# Side-chain swaps in a nanobody against precorrin-2 dehydrogenase

A charged protein surface poses a difficult chemical problem, because any group that a binder covers must give up water and find a partner in return. The site considered here, on precorrin-2 dehydrogenase from Motiliproteus sp. MSK22-1, sets glutamates, arginines and apolar side chains close together on helices and loops. The binder is a nanobody (VHH). All structures and binding outcomes below are computed, and none has been measured.

Target sequence: MIKTAGPLRPSFALKDEIMDTLPILLRSNSTQALLIGSGSEAAATAQVLVQAKVRVTVISYDPSEPLKRLIDQAEVTHLEKDFEDSDLEERDLVVVADLPEEETENIVARVHRRHIPINVIEHPELSSFYFSD

Starting nanobody: QVQLVESGGGSAQPGGSLRLSCAVSGSNFDLVSVGWFRQAPGKQRELVARIYVVSDRTNYADSVKGRFTISRDNGWNTVYLQSNSLKPEDSAVYYCNVRAVDEDTNKLPKYWGQGTQVTVSS

Backbone model:
């Protein structure tokens, strides 16, 4: 099991809820993640994924300074664009962070239609997978 | 397009129960969430309960926790609000609300039902 930072994000709030979940170990070196967002939660998640050796593509117009550092060090692929359905091609996971509610819900529905697991940081109600502690 | 038909409203005694239904139909949409809101005379419309499609998670107003249960059928054709231990304060018009992405435009309009009256006698 790959250990990441513990329950540092509200999307890990499994203690107080009855949820049906299947714990798995995902091989990181063959995993492609799409991260949509620009702020501090996006940066923290990108850092975790990069440290785990997941291949990360970030869609962001105005990345936060920590995210810029990952981009400048070529640790993630950066796309300065709006999200489009074609960005979901070949993705194993999607993560959304730091976006307005309506934009987030729109992305969630389009990702869910394609049966791709999605985590919305701080929004377990919009997430179909959760990071373990 | 999404169409909503609400049913199940009516009168109840204090401590009684009612089951509200919201039939969701139409084509070319992807549901995000379905919720129940209510509005009593002279008050603002307030969220009662919401259920999310991706996670099946539910959210309740504090005033109804433990008394009301939101649920859905397997196909998301009908969403229910089982309203138990009813109080006069629960008297209101109850509205179904759907958030769904229009597959043709990728926009996320809000859809509201016509409302159904719940009246709990004192």
């Amino acid at each position: 099991m790959i250990k990441t930072a513990g329950p540092l994000r509200p999307s890990f709030a499994l203690k107080d809820e009855i949820m049906d979940t299947l714990p798995i170990l995902l091989r990181s070196n063959s995993t492609q993640a799409l991260l949509i967002g620009s702020g501090s939660e996006a940066a923290a998640t990108a850092q975790v994924l990069v440290q785990a050796k997941v291949r990360v593509t970030v869609i962001s117009y105005d990345p936060s300074e920590p995210l810029k550092r990952l981009i400048d060090q070529a640790e993630v692929t950066h796309l300065e664009k709006d999200f489009e359905d074609s960005d979901l091609e070949e993705r194993d996971l999607v993560v959304v962070a730091d976006l307005p509610e309506e934009e987030t819900e729109n992305i969630v529905a389009r990702v869910h239609r394609r049966h791709i697991p999605i985590n919305v940081i701080e929004h377990p109600e919009l997430s179909s997978f959760y990071f373990s502690d | 397009q999404v169409q909503l038909v609400e049913s199940g409203g009516g009168s109840a005694q204090p401590g009684g129960s009612l089951r509200l239904s919201c039939a969701v139909s139409g084509s070319n949409f992807d549901l995000v969430s379905v919720g129940w809101f209510r509005q009593a005379p002279g008050k603002q419309r307030e969220l009662v309960a919401r259920i999310y499609v991706v996670s099946d998670r539910t959210n309740y107003a504090d005033s109804v926790k433990g008394r009301f249960t939101i649920s859905r059928d397997n196909g998301w054709n009908t969403v229910y609000l089982q309203s138990n231990s009813l109080k006069p304060e629960d008297s209101a018009v109850y509205y179904c609300n759907v958030r769904a992405v229009d597959e043709d435009t990728n926009k996320l309009p809000k859809y509201w039902g016509q409302g159904t009256q719940v009246t709990v006698s004192s």

Numbering is sequential along each chain and follows no antibody scheme. Each variant is made from, and compared with, the running best, initially the starting nanobody. Swaps always refer to the binder.

## 1. V101K

Val101, in CDR3, rests against the target's Ala109. With V101K, predicted affinity decreases sharply relative to the running best, and the swap is dropped. No reliable pose emerges. A long, charged lysine probably suits this small apolar contact poorly, especially with the target's Arg110 nearby.

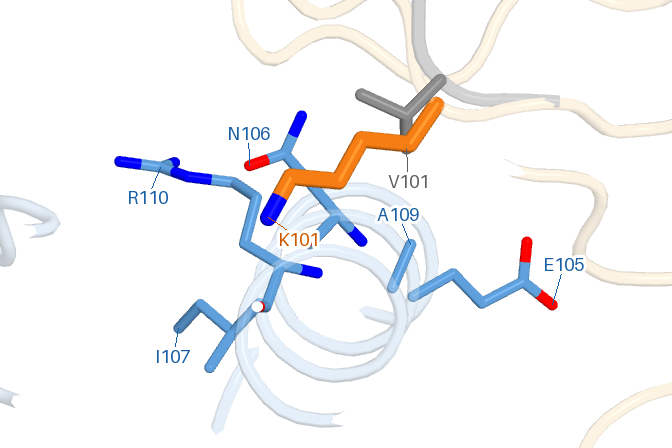
V101K laid onto the earlier pose, with the old side chain gray, the new one orange, and target residues including Ala109 and Arg110 blue. Only one of the repeated predictions is pictured each time, with dashes for its possible hydrogen bonds; the text follows the consensus of the predictions, so the two can differ.

## 2. S55I

Ser55, in CDR2, lies against the target's Glu125 and hydrogen-bonds to its backbone. With S55I, modelled binding comes out much weaker, and serine stays. The complex cannot be placed confidently, plausibly because isoleucine removes the hydroxyl and adds branched bulk beside the target loop.

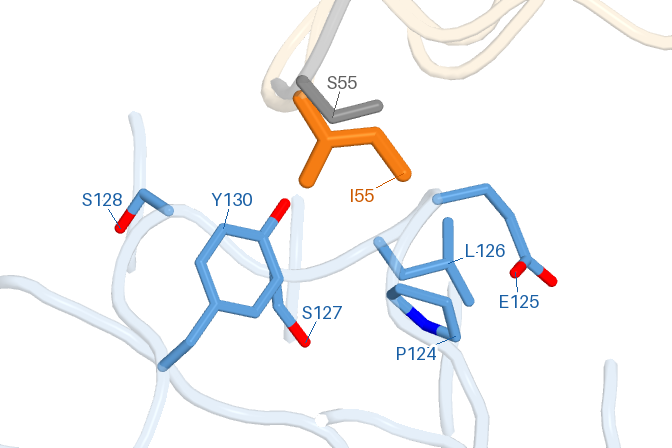
S55I laid onto the earlier pose, beside target residues Pro124 to Ser128 and Tyr130.

## 3. Y52F+L108K

CDR2's Tyr52 contacts the target's Glu125 and Leu126, while CDR3's Leu108 contacts its Glu102 and Glu105. Once Y52F+L108K modifies the binder, predicted affinity falls steeply, and neither swap is kept. No dependable pose results. Lysine might seem a natural partner for glutamates, but its effect cannot be separated from the loss of the tyrosine hydroxyl.

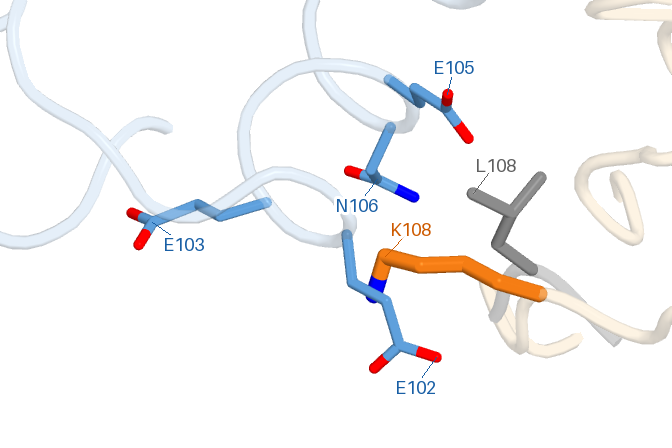
L108K near target residues Glu102, Glu105 and Asn106.

## 4. S55H+L108P

This variant replaces Ser55, bonded to the target's Glu125 backbone, and Leu108, which lies on its Glu102 and Glu105. The prediction for S55H+L108P is a major setback, leaving the running best unchanged. The pose is again uncertain. Histidine may crowd the target loop, or proline may distort CDR3.

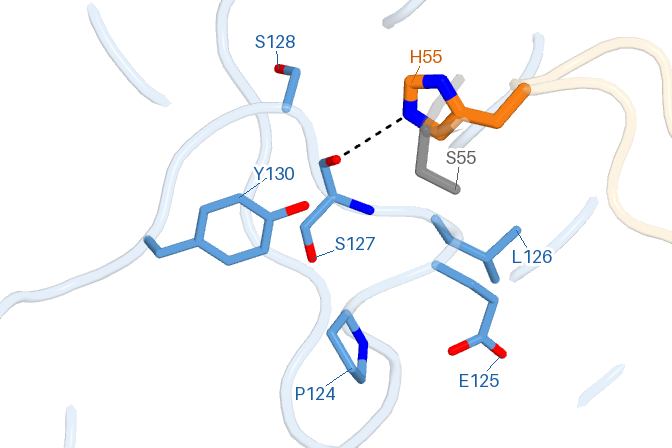
S55H beside target residues Pro124 to Ser128 and Tyr130.

## 5. V54S+R57S+N106G

In CDR2, Val54 nestles among the target's Val108, His112, Leu126, Ser127 and Ser128. Arg57 pairs with target Glu17 and touches Met19, Pro124 and Glu125. CDR3's Asn106 makes a backbone hydrogen bond to the target's own Asn106.

Under V54S+R57S+N106G, the interface is expected to become far weaker, and the variant is discarded. It has no trustworthy pose. Losing valine from a partly apolar hollow is a plausible cause, although all three swaps shrink side chains and none is isolated.

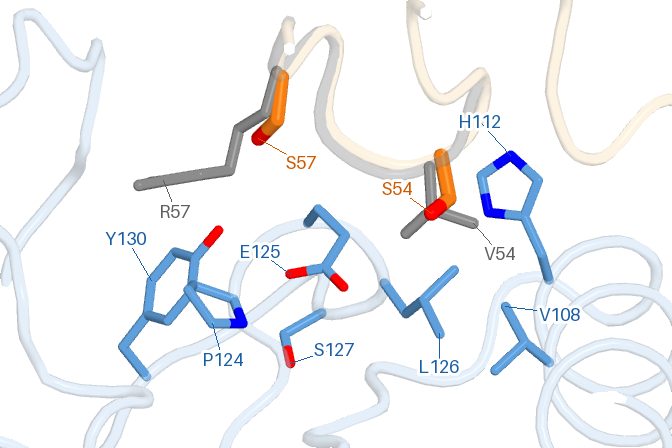
R57S and V54S laid onto the earlier pose, near target Val108, His112, Glu125 and Leu126.

## 6. E103Q

Glu103, in CDR3, forms a salt bridge with the target's Arg113. Applied to this binder, E103Q is predicted to be highly beneficial, and the variant becomes the running best. Gln103 only grazes Arg113, so the contacts do not explain the gain. Removing a negative charge may ease the approach to a largely acidic site.

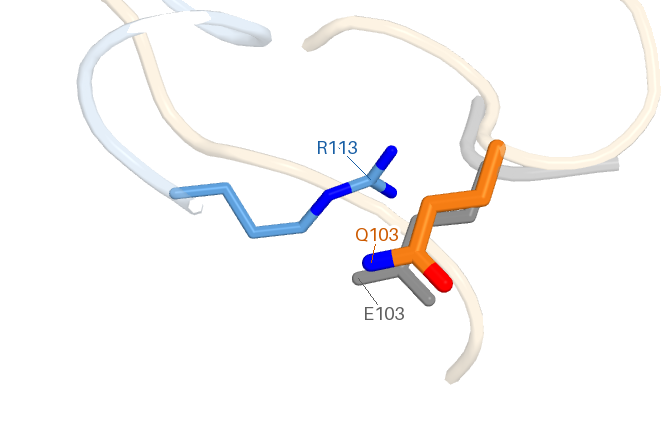
E103Q beside target Arg113.

## 7. Q103V

The newly placed Gln103 has only that light contact with target Arg113. Predicted affinity following Q103V decreases, so glutamine is retained. Valine makes no persistent contact with the target. Since it too is uncharged, glutamine's length or polarity probably matters as well as its neutrality.

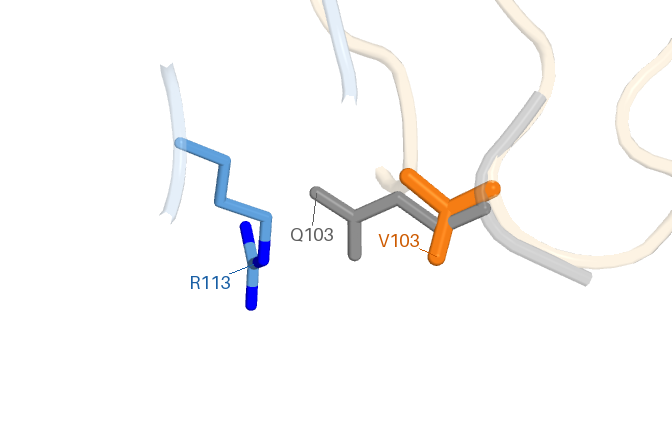
Q103V beside target Arg113.

## 8. K107S+P109G

In CDR3, Lys107 just brushes the target's Asn106, and Pro109 has no lasting target contact. With K107S+P109G, computed binding comes out stronger, and both swaps are carried forward. The replacements touch the target no more than before, but the binder's Lys110 gains a salt bridge to target Glu102. A more flexible loop may allow this, though neither swap can be credited alone.

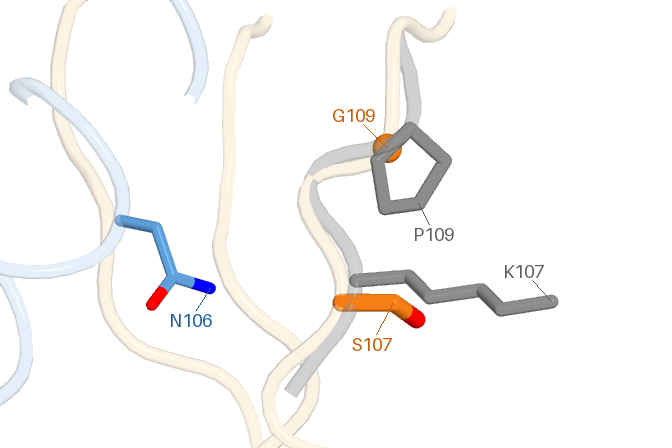
K107S and P109G with target Asn106.

## 9. Y52H+S55N

Tyr52 covers the target's Glu125 and Leu126, and Ser55 bonds to the Glu125 backbone. When Y52H+S55N is introduced, predicted affinity falls heavily, and the running best stands.

His52 keeps the Glu125 contact but loses Leu126. Asn55 bonds instead to the backbone of target Pro124 and Ser127 and to Tyr130, while the binder's Arg57 loses a hydrogen bond it had been making to Tyr130. The new bonds apparently cannot compensate for disturbing the original fit.

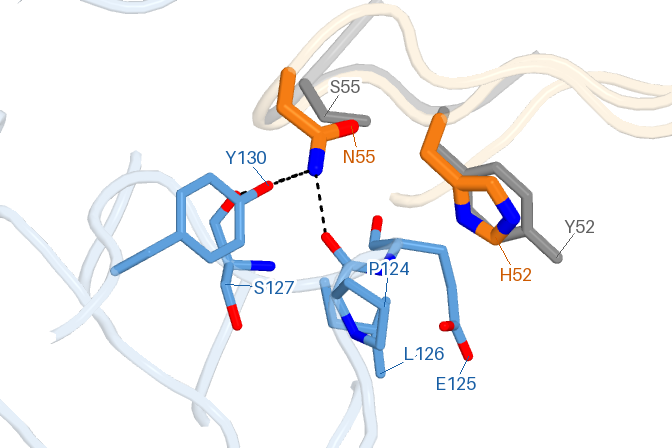
S55N and Y52H beside target residues Pro124 to Ser127 and Tyr130.

## 10. R99K

In the running best, CDR3's Arg99 forms salt bridges with the target's Glu102 and Glu105. In summary, R99K is a neutral change in predicted binding, and is not adopted. Lysine pairs with target Glu101 and Glu105 and leans on the latter, suggesting that this acidic cluster accepts either cation.

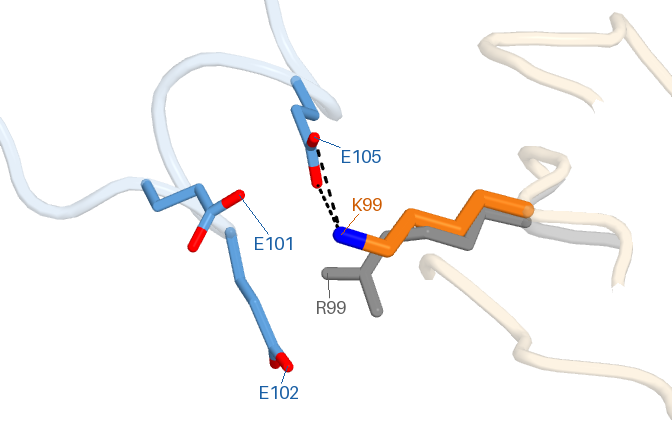
R99K facing target Glu101, Glu102 and Glu105.

## 11. R99Q

The same arginine, paired with target Glu102 and Glu105, now becomes an amide. Under R99Q, the modelled interface becomes weaker, so arginine remains. Glutamine offers only a hydrogen bond to Glu105, and the binder's Arg57 loses its bond to target Tyr130. Together with the lysine result, this implies that position 99 benefits from positive charge.

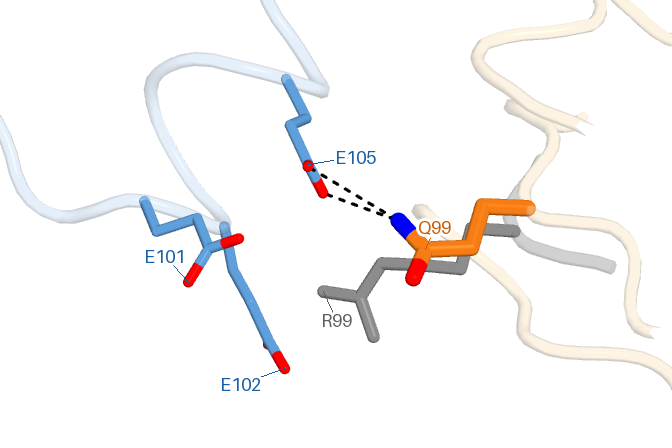
R99Q facing target Glu101, Glu102 and Glu105.

## 12. L108H

At this stage Leu108 rests on the target's Glu102. L108H is predicted to be neutral for binding, and the running best is unchanged. Histidine preserves that contact and hydrogen-bonds to target Glu105, while the binder's Arg99 gains a salt bridge to target Glu101. These exposed interactions may do little more than replace bonds to water.

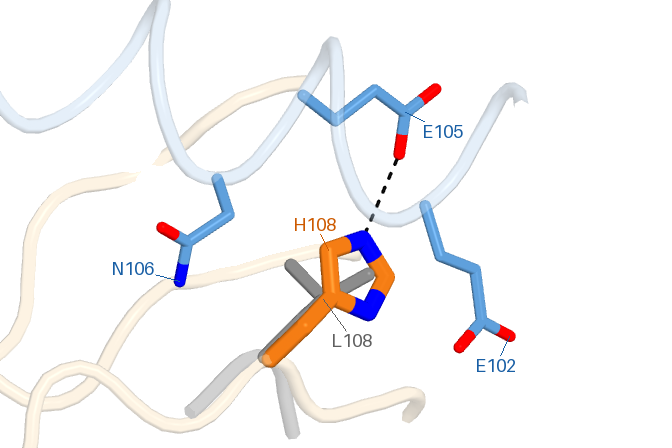
L108H near target Glu102, Glu105 and Asn106.

## 13. D30E+S55P+N106S

CDR1's Asp30 lies against the target's Arg113 in a salt bridge, and Ser55 bonds to the target's Glu125 backbone. The binder's Asn106 touches target Arg110 and makes its backbone bond to target Asn106.

Predicted affinity following D30E+S55P+N106S decreases greatly, and the swaps are set aside. No convincing pose is found. Proline is a reasonable suspect, given the earlier losses whenever Ser55 is replaced, but the other swaps may contribute.

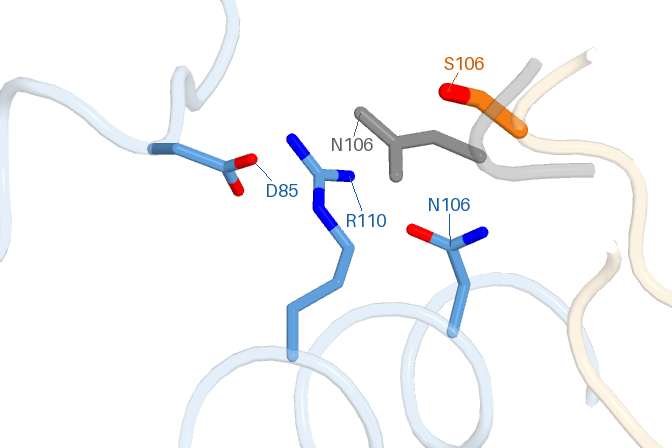
N106S laid onto the earlier pose, near target Asp85, Asn106 and Arg110.

## 14. D56G+Q103D+N106D

CDR2's Asp56 has no consistent target contact, while Gln103 now rests on target Arg113. The binder's Asn106 contacts target Asn106 and Arg110. With D56G+Q103D+N106D, binding is predicted to be weaker, and the variant is not retained.

Gly56 also stays clear of the target. Asp103 pairs with Arg113, and Asp106 with Arg110 and Arg113, keeping its earlier contacts. However, Asp106 sits near the target's like-charged Asp85, and the binder's Arg57 loses its bond to target Tyr130. Repulsion and the cost of dehydrating carboxylates may outweigh the salt bridges.

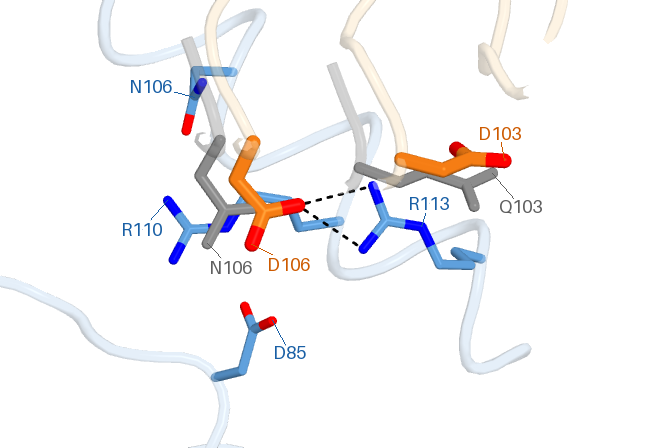
N106D and Q103D near target Asp85, Asn106, Arg110 and Arg113.

## 15. D30L

Asp30 both touches and forms an ion pair with the target's Arg113. When the binder takes D30L, its predicted affinity holds steady, and aspartate stays. Leucine lies against target Ala109, Arg110 and Arg113, and the binder's Arg99 gains a salt bridge to target Glu101. Broader packing seems to offset the lost ion pair.

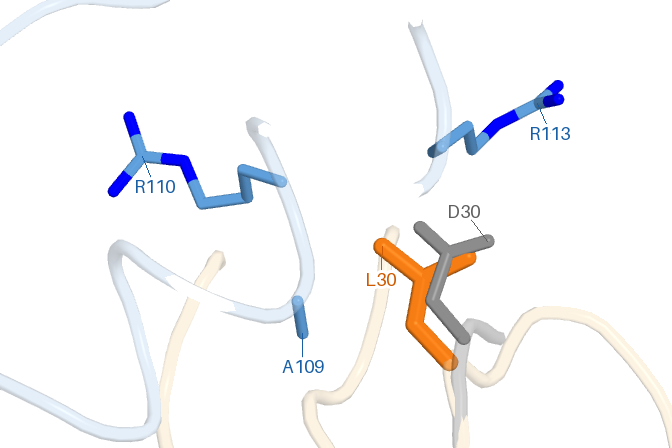
D30L beside target Ala109, Arg110 and Arg113.

## 16. N28G+R57I+L108S

CDR1's Asn28 makes no sustained target contact. Arg57 pairs with target Glu17, touches Pro124 and Glu125, and bonds to Tyr130, while Leu108 rests on target Glu102. The prediction for N28G+R57I+L108S is an improvement, and this variant becomes the running best.

Gly28 remains out of contact. Ile57 lies against Glu17, Pro124 and Glu125 without arginine's polar bonds, and Ser108 keeps Glu102 while adding a hydrogen bond to target Asn106. The binder's Arg99 gains a salt bridge to target Glu101, and its Lys110 loses the one to Glu102. Compact packing and the new bonds may all help, but their contributions are unresolved.

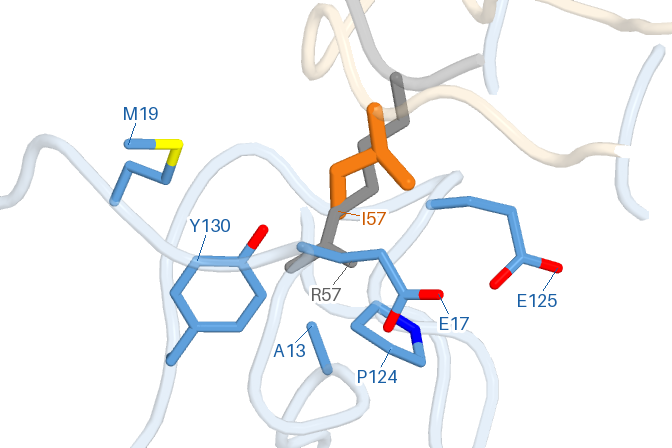
R57I near target Glu17, Pro124, Glu125 and Tyr130.

## What the target asks of a binder

The best design overall carries N28G+R57I+E103Q+K107S+L108S+P109G. It has a confidently modelled interface and is predicted to bind far better than the starting nanobody.

Final nanobody: QVQLVESGGGSAQPGGSLRLSCAVSGSGFDLVSVGWFRQAPGKQRELVARIYVVSDITNYADSVKGRFTISRDNGWNTVYLQSNSLKPEDSAVYYCNVRAVDQDTNSSGKYWGQGTQVTVSS

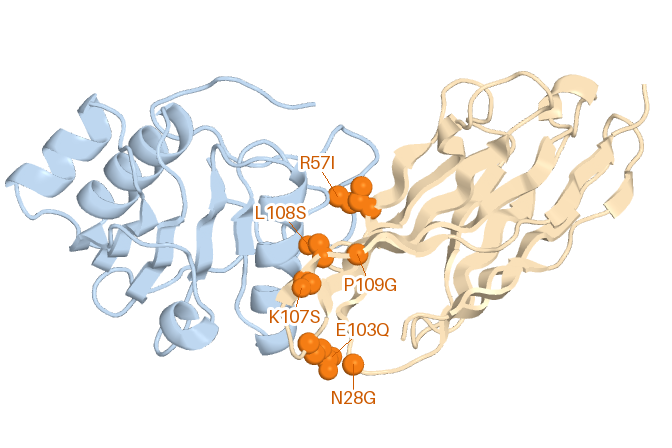
The final complex, with the target pale blue, the binder pale orange and the side chains that differ from the start as orange spheres.

Along the target loop around Glu125, the predictions favor keeping the binder's Tyr52, Val54 and Ser55: an aromatic ring, a compact apolar group and a small hydroxyl. Only Ser55 is tested alone. Position 57 accepts an apolar isoleucine, at least alongside its companion swaps.

On the helical surface, they favor a cation at binder position 99 facing target Glu101 and Glu105, and a small apolar residue at 101 over target Ala109. Neutral amides suit the basic patch: in the final model, Gln103 hydrogen-bonds to target Arg113, and the binder's Asn106 to target Asp85. Position 30 takes aspartate or leucine, and position 108 tolerates leucine, histidine or, in combination, serine. Ser107 and Gly109 are favored as a pair.

The predictions argue against lysine at binder position 101, bulk at 55, loss of charge at 99, and valine in place of glutamine at 103. They also discourage placing acids at 103 or 106 merely to pair with the target's arginines, since an added salt bridge does not reliably improve modelled binding at this site.